User: The target is a RelE/ParE family toxin from a type II toxin-antitoxin system of Rhodobacterales.

Target sequence: MKLHLKPRARADLLAIRAWGEDTWGPQRSREFLEGLIEAIERLLEFPHLGRARPAFFPGLRSIRYRGYVIFYIPEADRIEVIAVLHERRNQAALDFASRVEES

Starting nanobody, numbered sequentially along the chain: QVQLVESGGGSVQAGGSLRLSCAASGNTSDVLRMGWFRQGPGKEREGVASINTLTDKTYYTDSVKGRFTISQDNAKNTIYLQMNSLKPEDTAMYFCAGFHFSSGEPRNEKANAYWGRGTQVTVSS

Here is the predicted structure of the unmutated complex.
């Protein structure tokens, strides 16, 4: 089982790191992002851990980590991470289909 | 598929410095951690330094702490290894590797790793 971050999901994570650096400082931001990455990596053991989100995109699931929602699609041989958004963001406005079509 | 290309190897006198580069291409969003491994004459391959490409957290083996510095340029998908105060025992083939880890510890070299072809570093006394 492999992990694949869609390009914009990786960009989401880097933006979270940058925001955390500005808000908490570099050390705390790194610790937060490490925990977030560990939560994503648990999906390799438990692909269906998350809540099903078919209203956003067929096969989409989500898990939460400390104010963020991680959107992903479990495949036969990989976990596709589609987006990482703050829980207060308007998630319905996101174009999940466009993100899924990225390489 | 990710391709890794090392550069910057060569020969140097003890006490000298070298800077290695490793450029990643392809679907680099899959690479959560990158690092350097080395294999000296008659020795097993060992980890040297690694960096988490998302958090910027670094790890070093004890024998290089204070002398080597790993860094990255996310815009170029490139990591660097600045090697200062080089010693003859640093002579080795240096390999760039990419992994799906956050802990800094490689899980499985063959299954979830991308490897470069290596670059030779030779330190003469």

Model: All structures and binding effects here are computed predictions, not laboratory measurements.

User: In the first trial, does the nanobody change Thr55Glu diminish binding?

Model: Yes, predicted binding is diminished. Thr55, in CDR2, rests against target Leu33 and Glu34, and its backbone hydrogen-bonds to target Arg30. The variant cannot be placed reliably, but a longer side chain may fit poorly here.

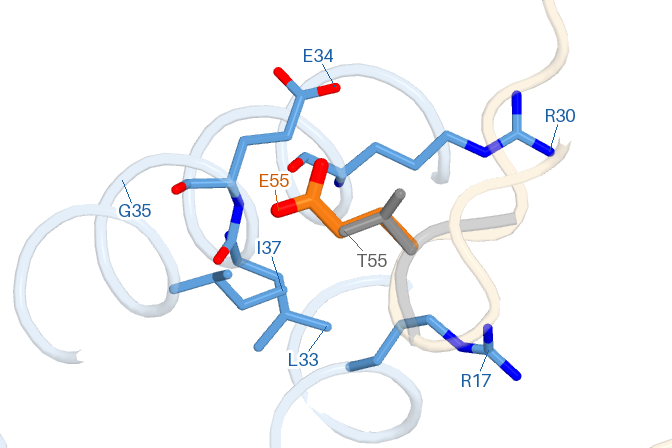
Thr55Glu overlaid on the earlier pose, with the old side chain gray, the new one orange and target residues, including Arg30, Leu33 and Glu34, blue. Each close-up shows one of several predicted models, with close polar atoms joined by dashes; the text follows the consensus of the predictions, so the two can differ.

User: Would Thr53Leu count as an affinity-maturing change?

Model: No, it erodes predicted affinity. Thr53 in CDR2 hydrogen-bonds to target Arg10, and leucine has no hydroxyl to offer. That may explain the loss, though the variant's binding position is uncertain.

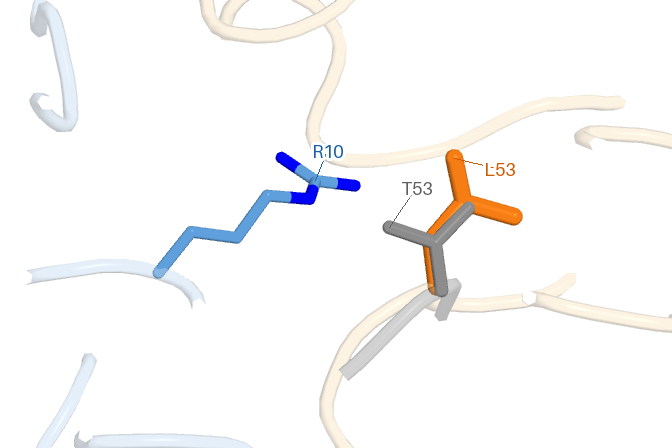
Thr53Leu beside target Arg10.

User: Does His100Asp bring about stronger binding?

Model: Yes, stronger binding is predicted, and this becomes the working design. His100 in CDR3 only grazes target Leu3, and aspartate makes no lasting contact. The benefit may be indirect: binder Leu32 now meets target Ile37, while binder Asn74 and the Thr53 backbone gain hydrogen bonds to target Arg17.

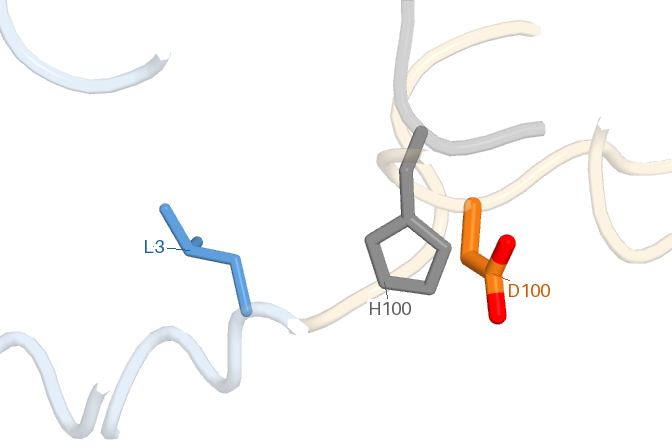
His100Asp near target Leu3.

User: Is Asp30Ser likely to make the binder stickier?

Model: Yes, it is expected to be stickier, so the change joins the working design. This CDR1 residue gives up its hydrogen bond to target His4 but still lies against it and bonds to the backbone of target Leu5. Binder Ser29 gains contact with target Pro7, and binder Phe101 with target Ile37. That packing may outweigh the lost bonds, which include the one from binder Thr53 to target Arg17.

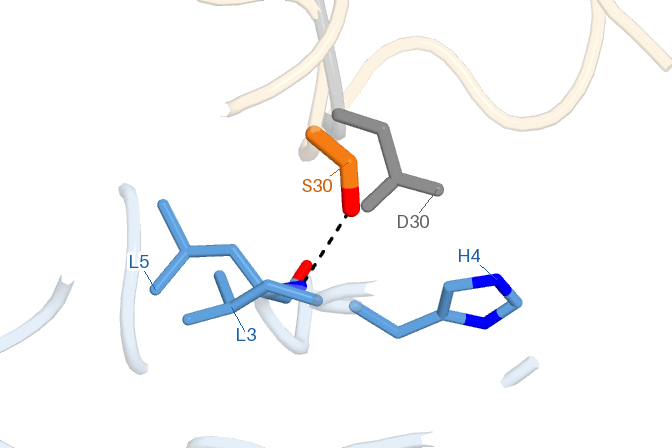
Asp30Ser with target Leu3, His4 and Leu5.

User: Would Thr55Gln be worth keeping?

Model: No, predicted binding declines sharply. Glutamine retains threonine's contacts, reaches target Ile37 and adds a hydrogen bond to the backbone of target Arg30, so the contacts do not explain the drop. Since glutamate also loses, the site may prefer a short, branched residue.

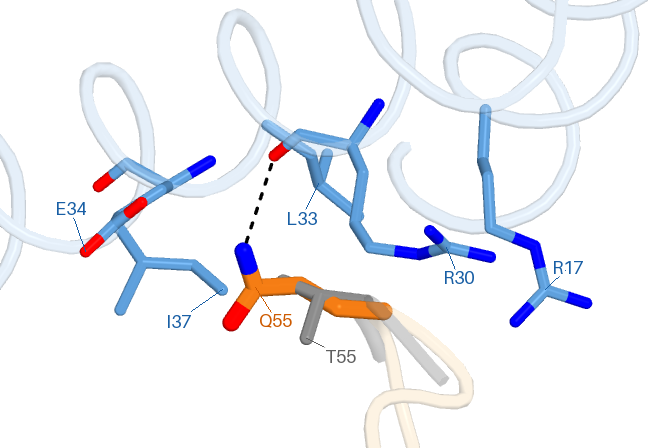
Thr55Gln with target Arg30, Leu33, Glu34 and Ile37.

User: Does Leu54Phe leave binding unchanged?

Model: No, computed binding goes down. Leu54 in CDR2 nestles among target Arg10, Leu13, Leu14 and Ile37. Phenylalanine trades target Leu14 for Leu5, and binder Ser29 leaves target Pro7, although binder Thr55 gains packing against target Arg30. The ring may be too bulky for this largely hydrophobic patch.

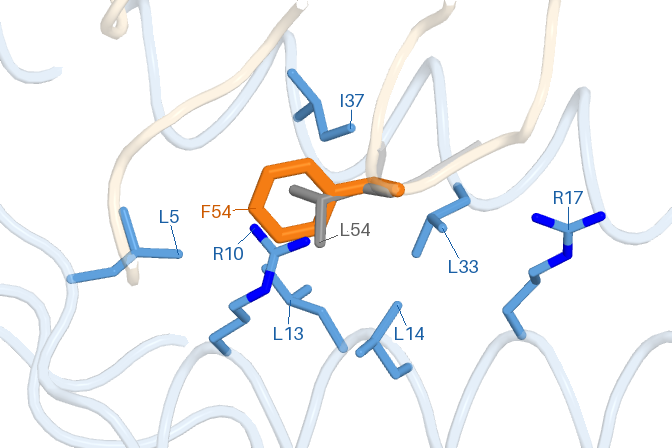
Leu54Phe among target Leu5, Arg10, Leu13, Leu14 and Ile37.

User: Is binding diminished in the Phe101Leu variant?

Model: Yes, greatly, according to the prediction. Phe101 in CDR3 spans target Leu3, Leu5, Ile37, Ile40 and Glu41, whereas leucine reaches only Leu3 and Leu5. Binder Leu32 also loses target Ile37. The broad ring seems to bridge the target's strand and helix as leucine cannot.

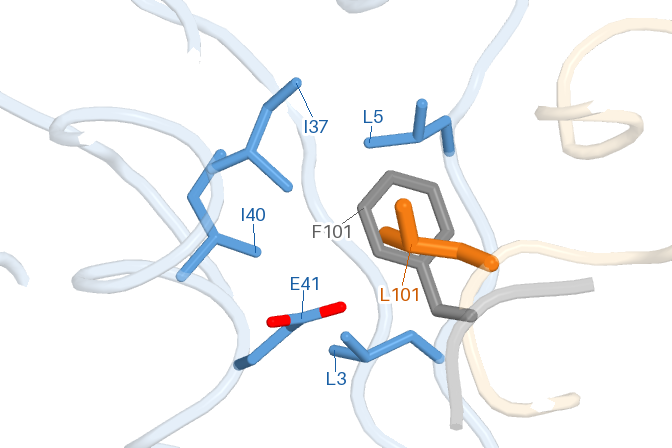
Phe101Leu with target Leu3, Leu5, Ile37, Ile40 and Glu41.

User: Would Thr53Tyr mature affinity?

Model: No, modelled affinity erodes severely. As with leucine, no dependable bound arrangement emerges. Tyrosine has a hydroxyl, but probably holds it too far out to replace threonine's bond to target Arg10.

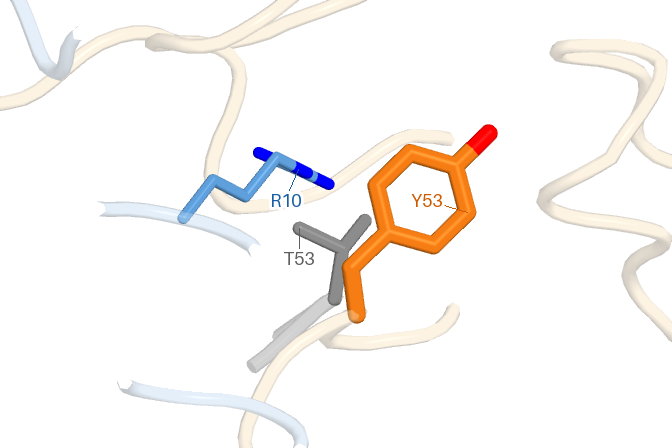
Thr53Tyr beside target Arg10.

User: Does Asn52Thr give stronger binding than the working design?

Model: No, predicted binding weakens. Asn52 in CDR2 just brushes target Ile37, and threonine has no stable contact. Binder Phe101 loses target Leu5, suggesting that asparagine helps position the interface residues around it.

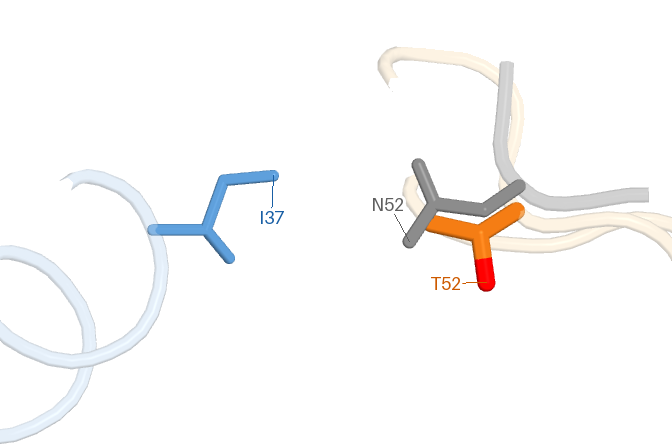
Asn52Thr near target Ile37.

User: Is Gly104Asp likely to make the nanobody stickier?

Model: No, binding is expected to stay about the same, and glycine remains. Neither residue at this CDR3 position engages the target consistently, which may be why the added charge matters little.

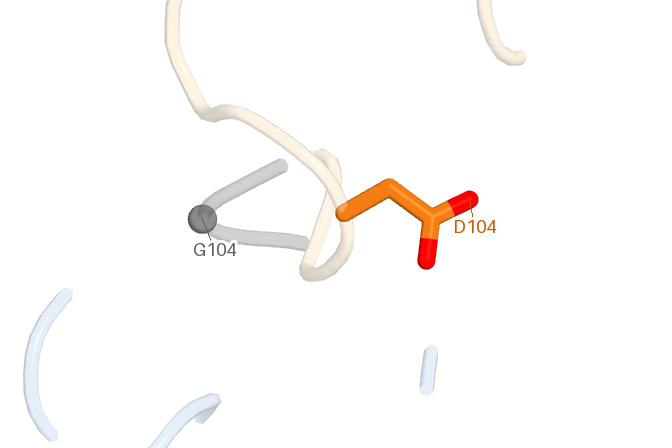
Gly104Asp, with the old binder overlaid on the new pose and no target residue close enough to draw.

User: If Leu54Ile were adopted, would it be worth keeping?

Model: Yes, predicted binding improves, and it enters the working design. Isoleucine no longer lies against target Arg10 or Leu14, but keeps Leu13, Ile37 and its backbone bond to Arg17. Binder Thr53 regains its own backbone bond to that arginine. Branching nearer the backbone may seat the loop better.

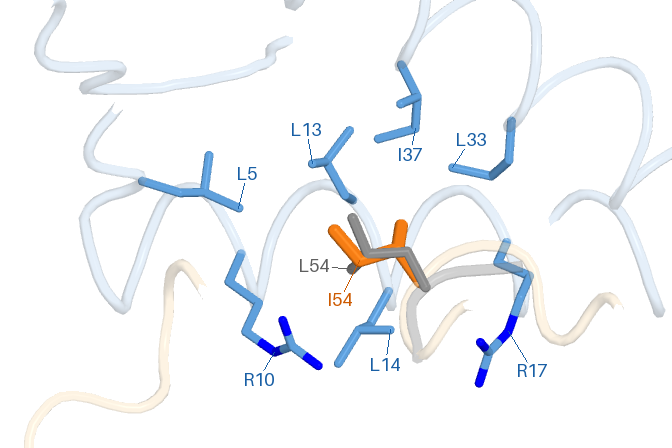
Leu54Ile among target Arg10, Leu13, Leu14, Arg17 and Ile37.

User: Does Asn52His leave binding as it is?

Model: No, modelled binding goes down. Asn52 now has no persistent contact, and histidine merely skims target Ile37. Binder Asn112 gains a hydrogen bond to target Lys2, but binder Leu32, Phe101 and Ser103 lose target Ile37, Leu5 and Leu44, respectively. The ring may disturb the surrounding packing.

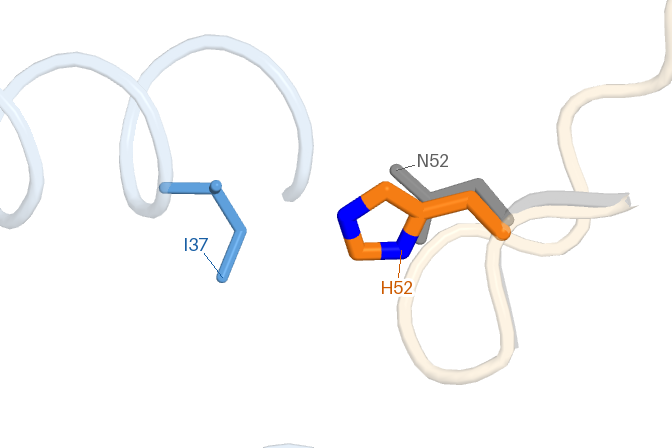
Asn52His near target Ile37.

User: Is binding diminished with Ile54Gly?

Model: Yes, the predicted loss is large. The contacts with target Leu13, Ile37 and Arg17 disappear, and the nanobody sits differently. Isoleucine probably provides a hydrophobic anchor that flexible glycine, lacking a side chain, cannot.

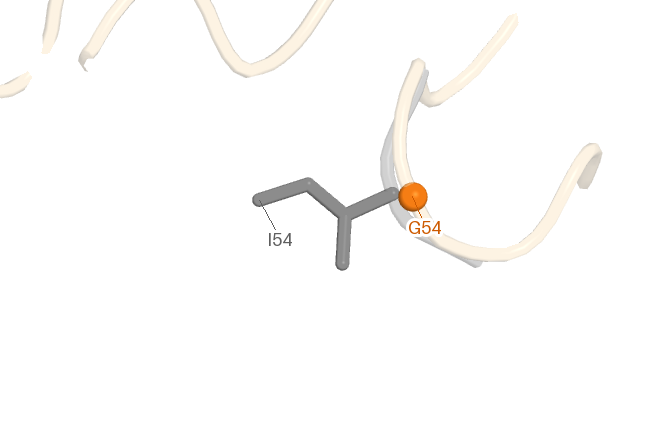
Ile54Gly, with the old binder overlaid on the new pose and no target residue within drawing range.

User: Would Arg107Tyr be considered affinity-maturing?

Model: No, computed affinity stays roughly flat, so arginine is retained. Neither side chain at this CDR3 position holds a contact with the target.

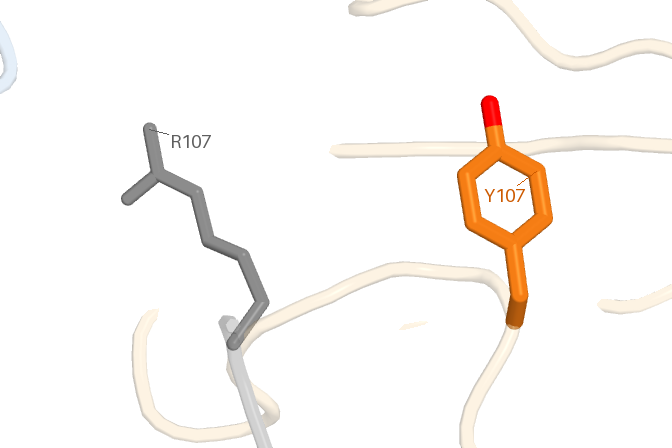
Arg107Tyr, with the old binder overlaid on the new pose and no target residue near enough to show.

User: Does Ser103Arg in the nanobody bring stronger binding?

Model: No, predicted binding roughly matches the working design, which keeps serine. Both residues touch target Leu44 from CDR3, and arginine's charge finds no steady partner.

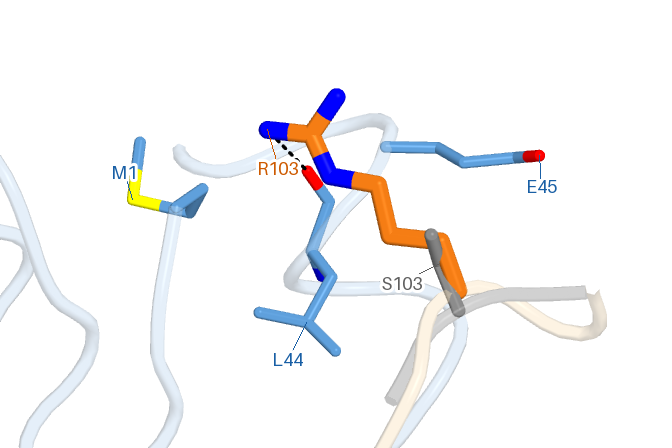
Binder Ser103Arg with target Met1, Leu44 and Glu45.

User: Is Val31Phe likely to make the binder stickier?

Model: No, it is predicted to be less sticky. Either residue at this CDR1 position bonds to target Arg10 through its backbone. Binder Asp56 no longer sits near the like-charged target Glu21, but binder Phe101 loses target Leu5. The extra bulk may shift the interface without adding contacts.

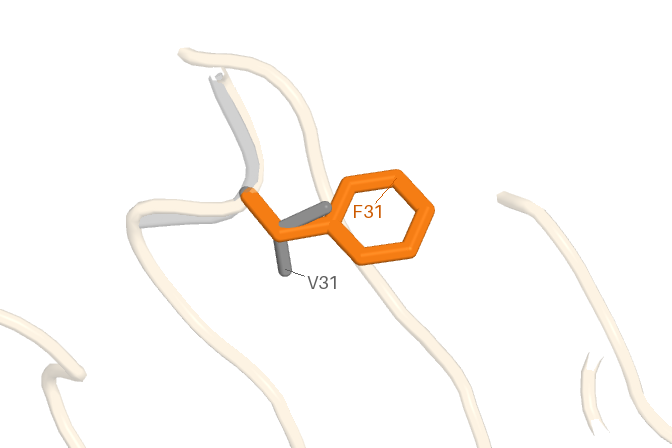
Val31Phe, with no target residue close enough to draw.

User: Would Leu32Trp be worth adopting?

Model: No, computed binding declines. Leu32 in CDR1 leans on target Ile37, whereas tryptophan finds no stable contact, and binder Ser103 loses target Leu44. The indole may be too large for the space.

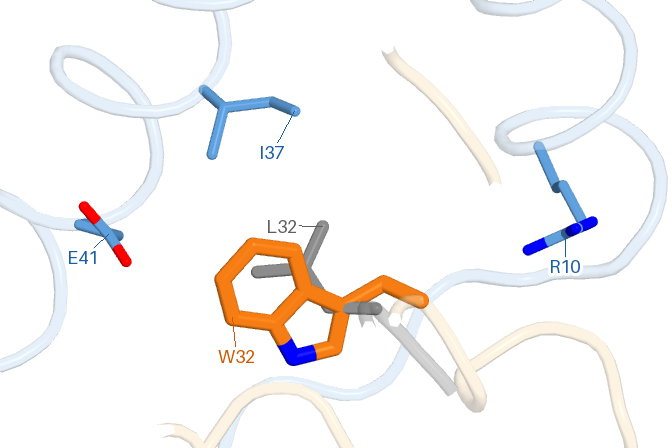
Leu32Trp with target Arg10, Ile37 and Glu41.

User: Which design is best overall?

Model: The one combining Asp30Ser, Leu54Ile and His100Asp, which is predicted to bind far better than the start.

Final sequence: QVQLVESGGGSVQAGGSLRLSCAASGNTSSVLRMGWFRQGPGKEREGVASINTITDKTYYTDSVKGRFTISQDNAKNTIYLQMNSLKPEDTAMYFCAGFDFSSGEPRNEKANAYWGRGTQVTVSS

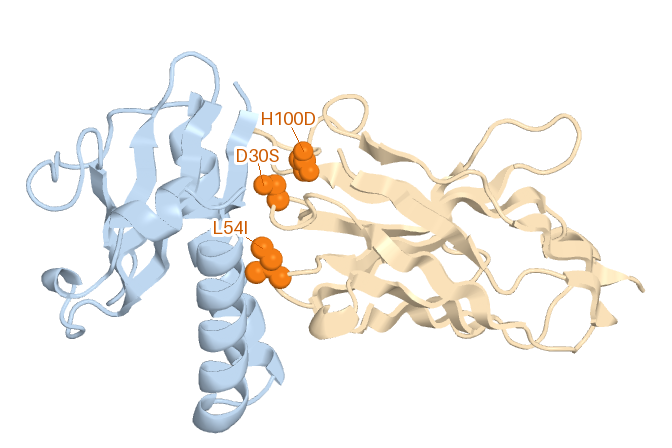
The final complex, with the target pale blue, the binder pale orange and the side chains changed by Asp30Ser, Leu54Ile and His100Asp as orange spheres.

User: What does this target want from a binder?

Model: The predictions favor well-fitted hydrophobic side chains around target Ile37: on the binder, an aromatic ring at 101, isoleucine at 54 and leucine at 32. They also favor compact threonines at binder 53 and 55, serine at 30 and aspartate at 100, with Val31 and Asn52 retained, probably as supports.

Polar contacts surround this modelled core. Binder Ser29 and Ser30 bond to the backbone of target Leu5, CDR1 and CDR2 engage target Arg10, and CDR2 and framework Asn74 engage target Arg17. Binder Lys57 forms a salt bridge with target Glu34, though no trial tests its worth.

For the binder, the predictions argue against extra bulk at 31, 32, 53, 54 or 55, against removing the side chain at 54, and against shrinking the one at 101. The changes tried at 103, 104 and 107 make little predicted difference.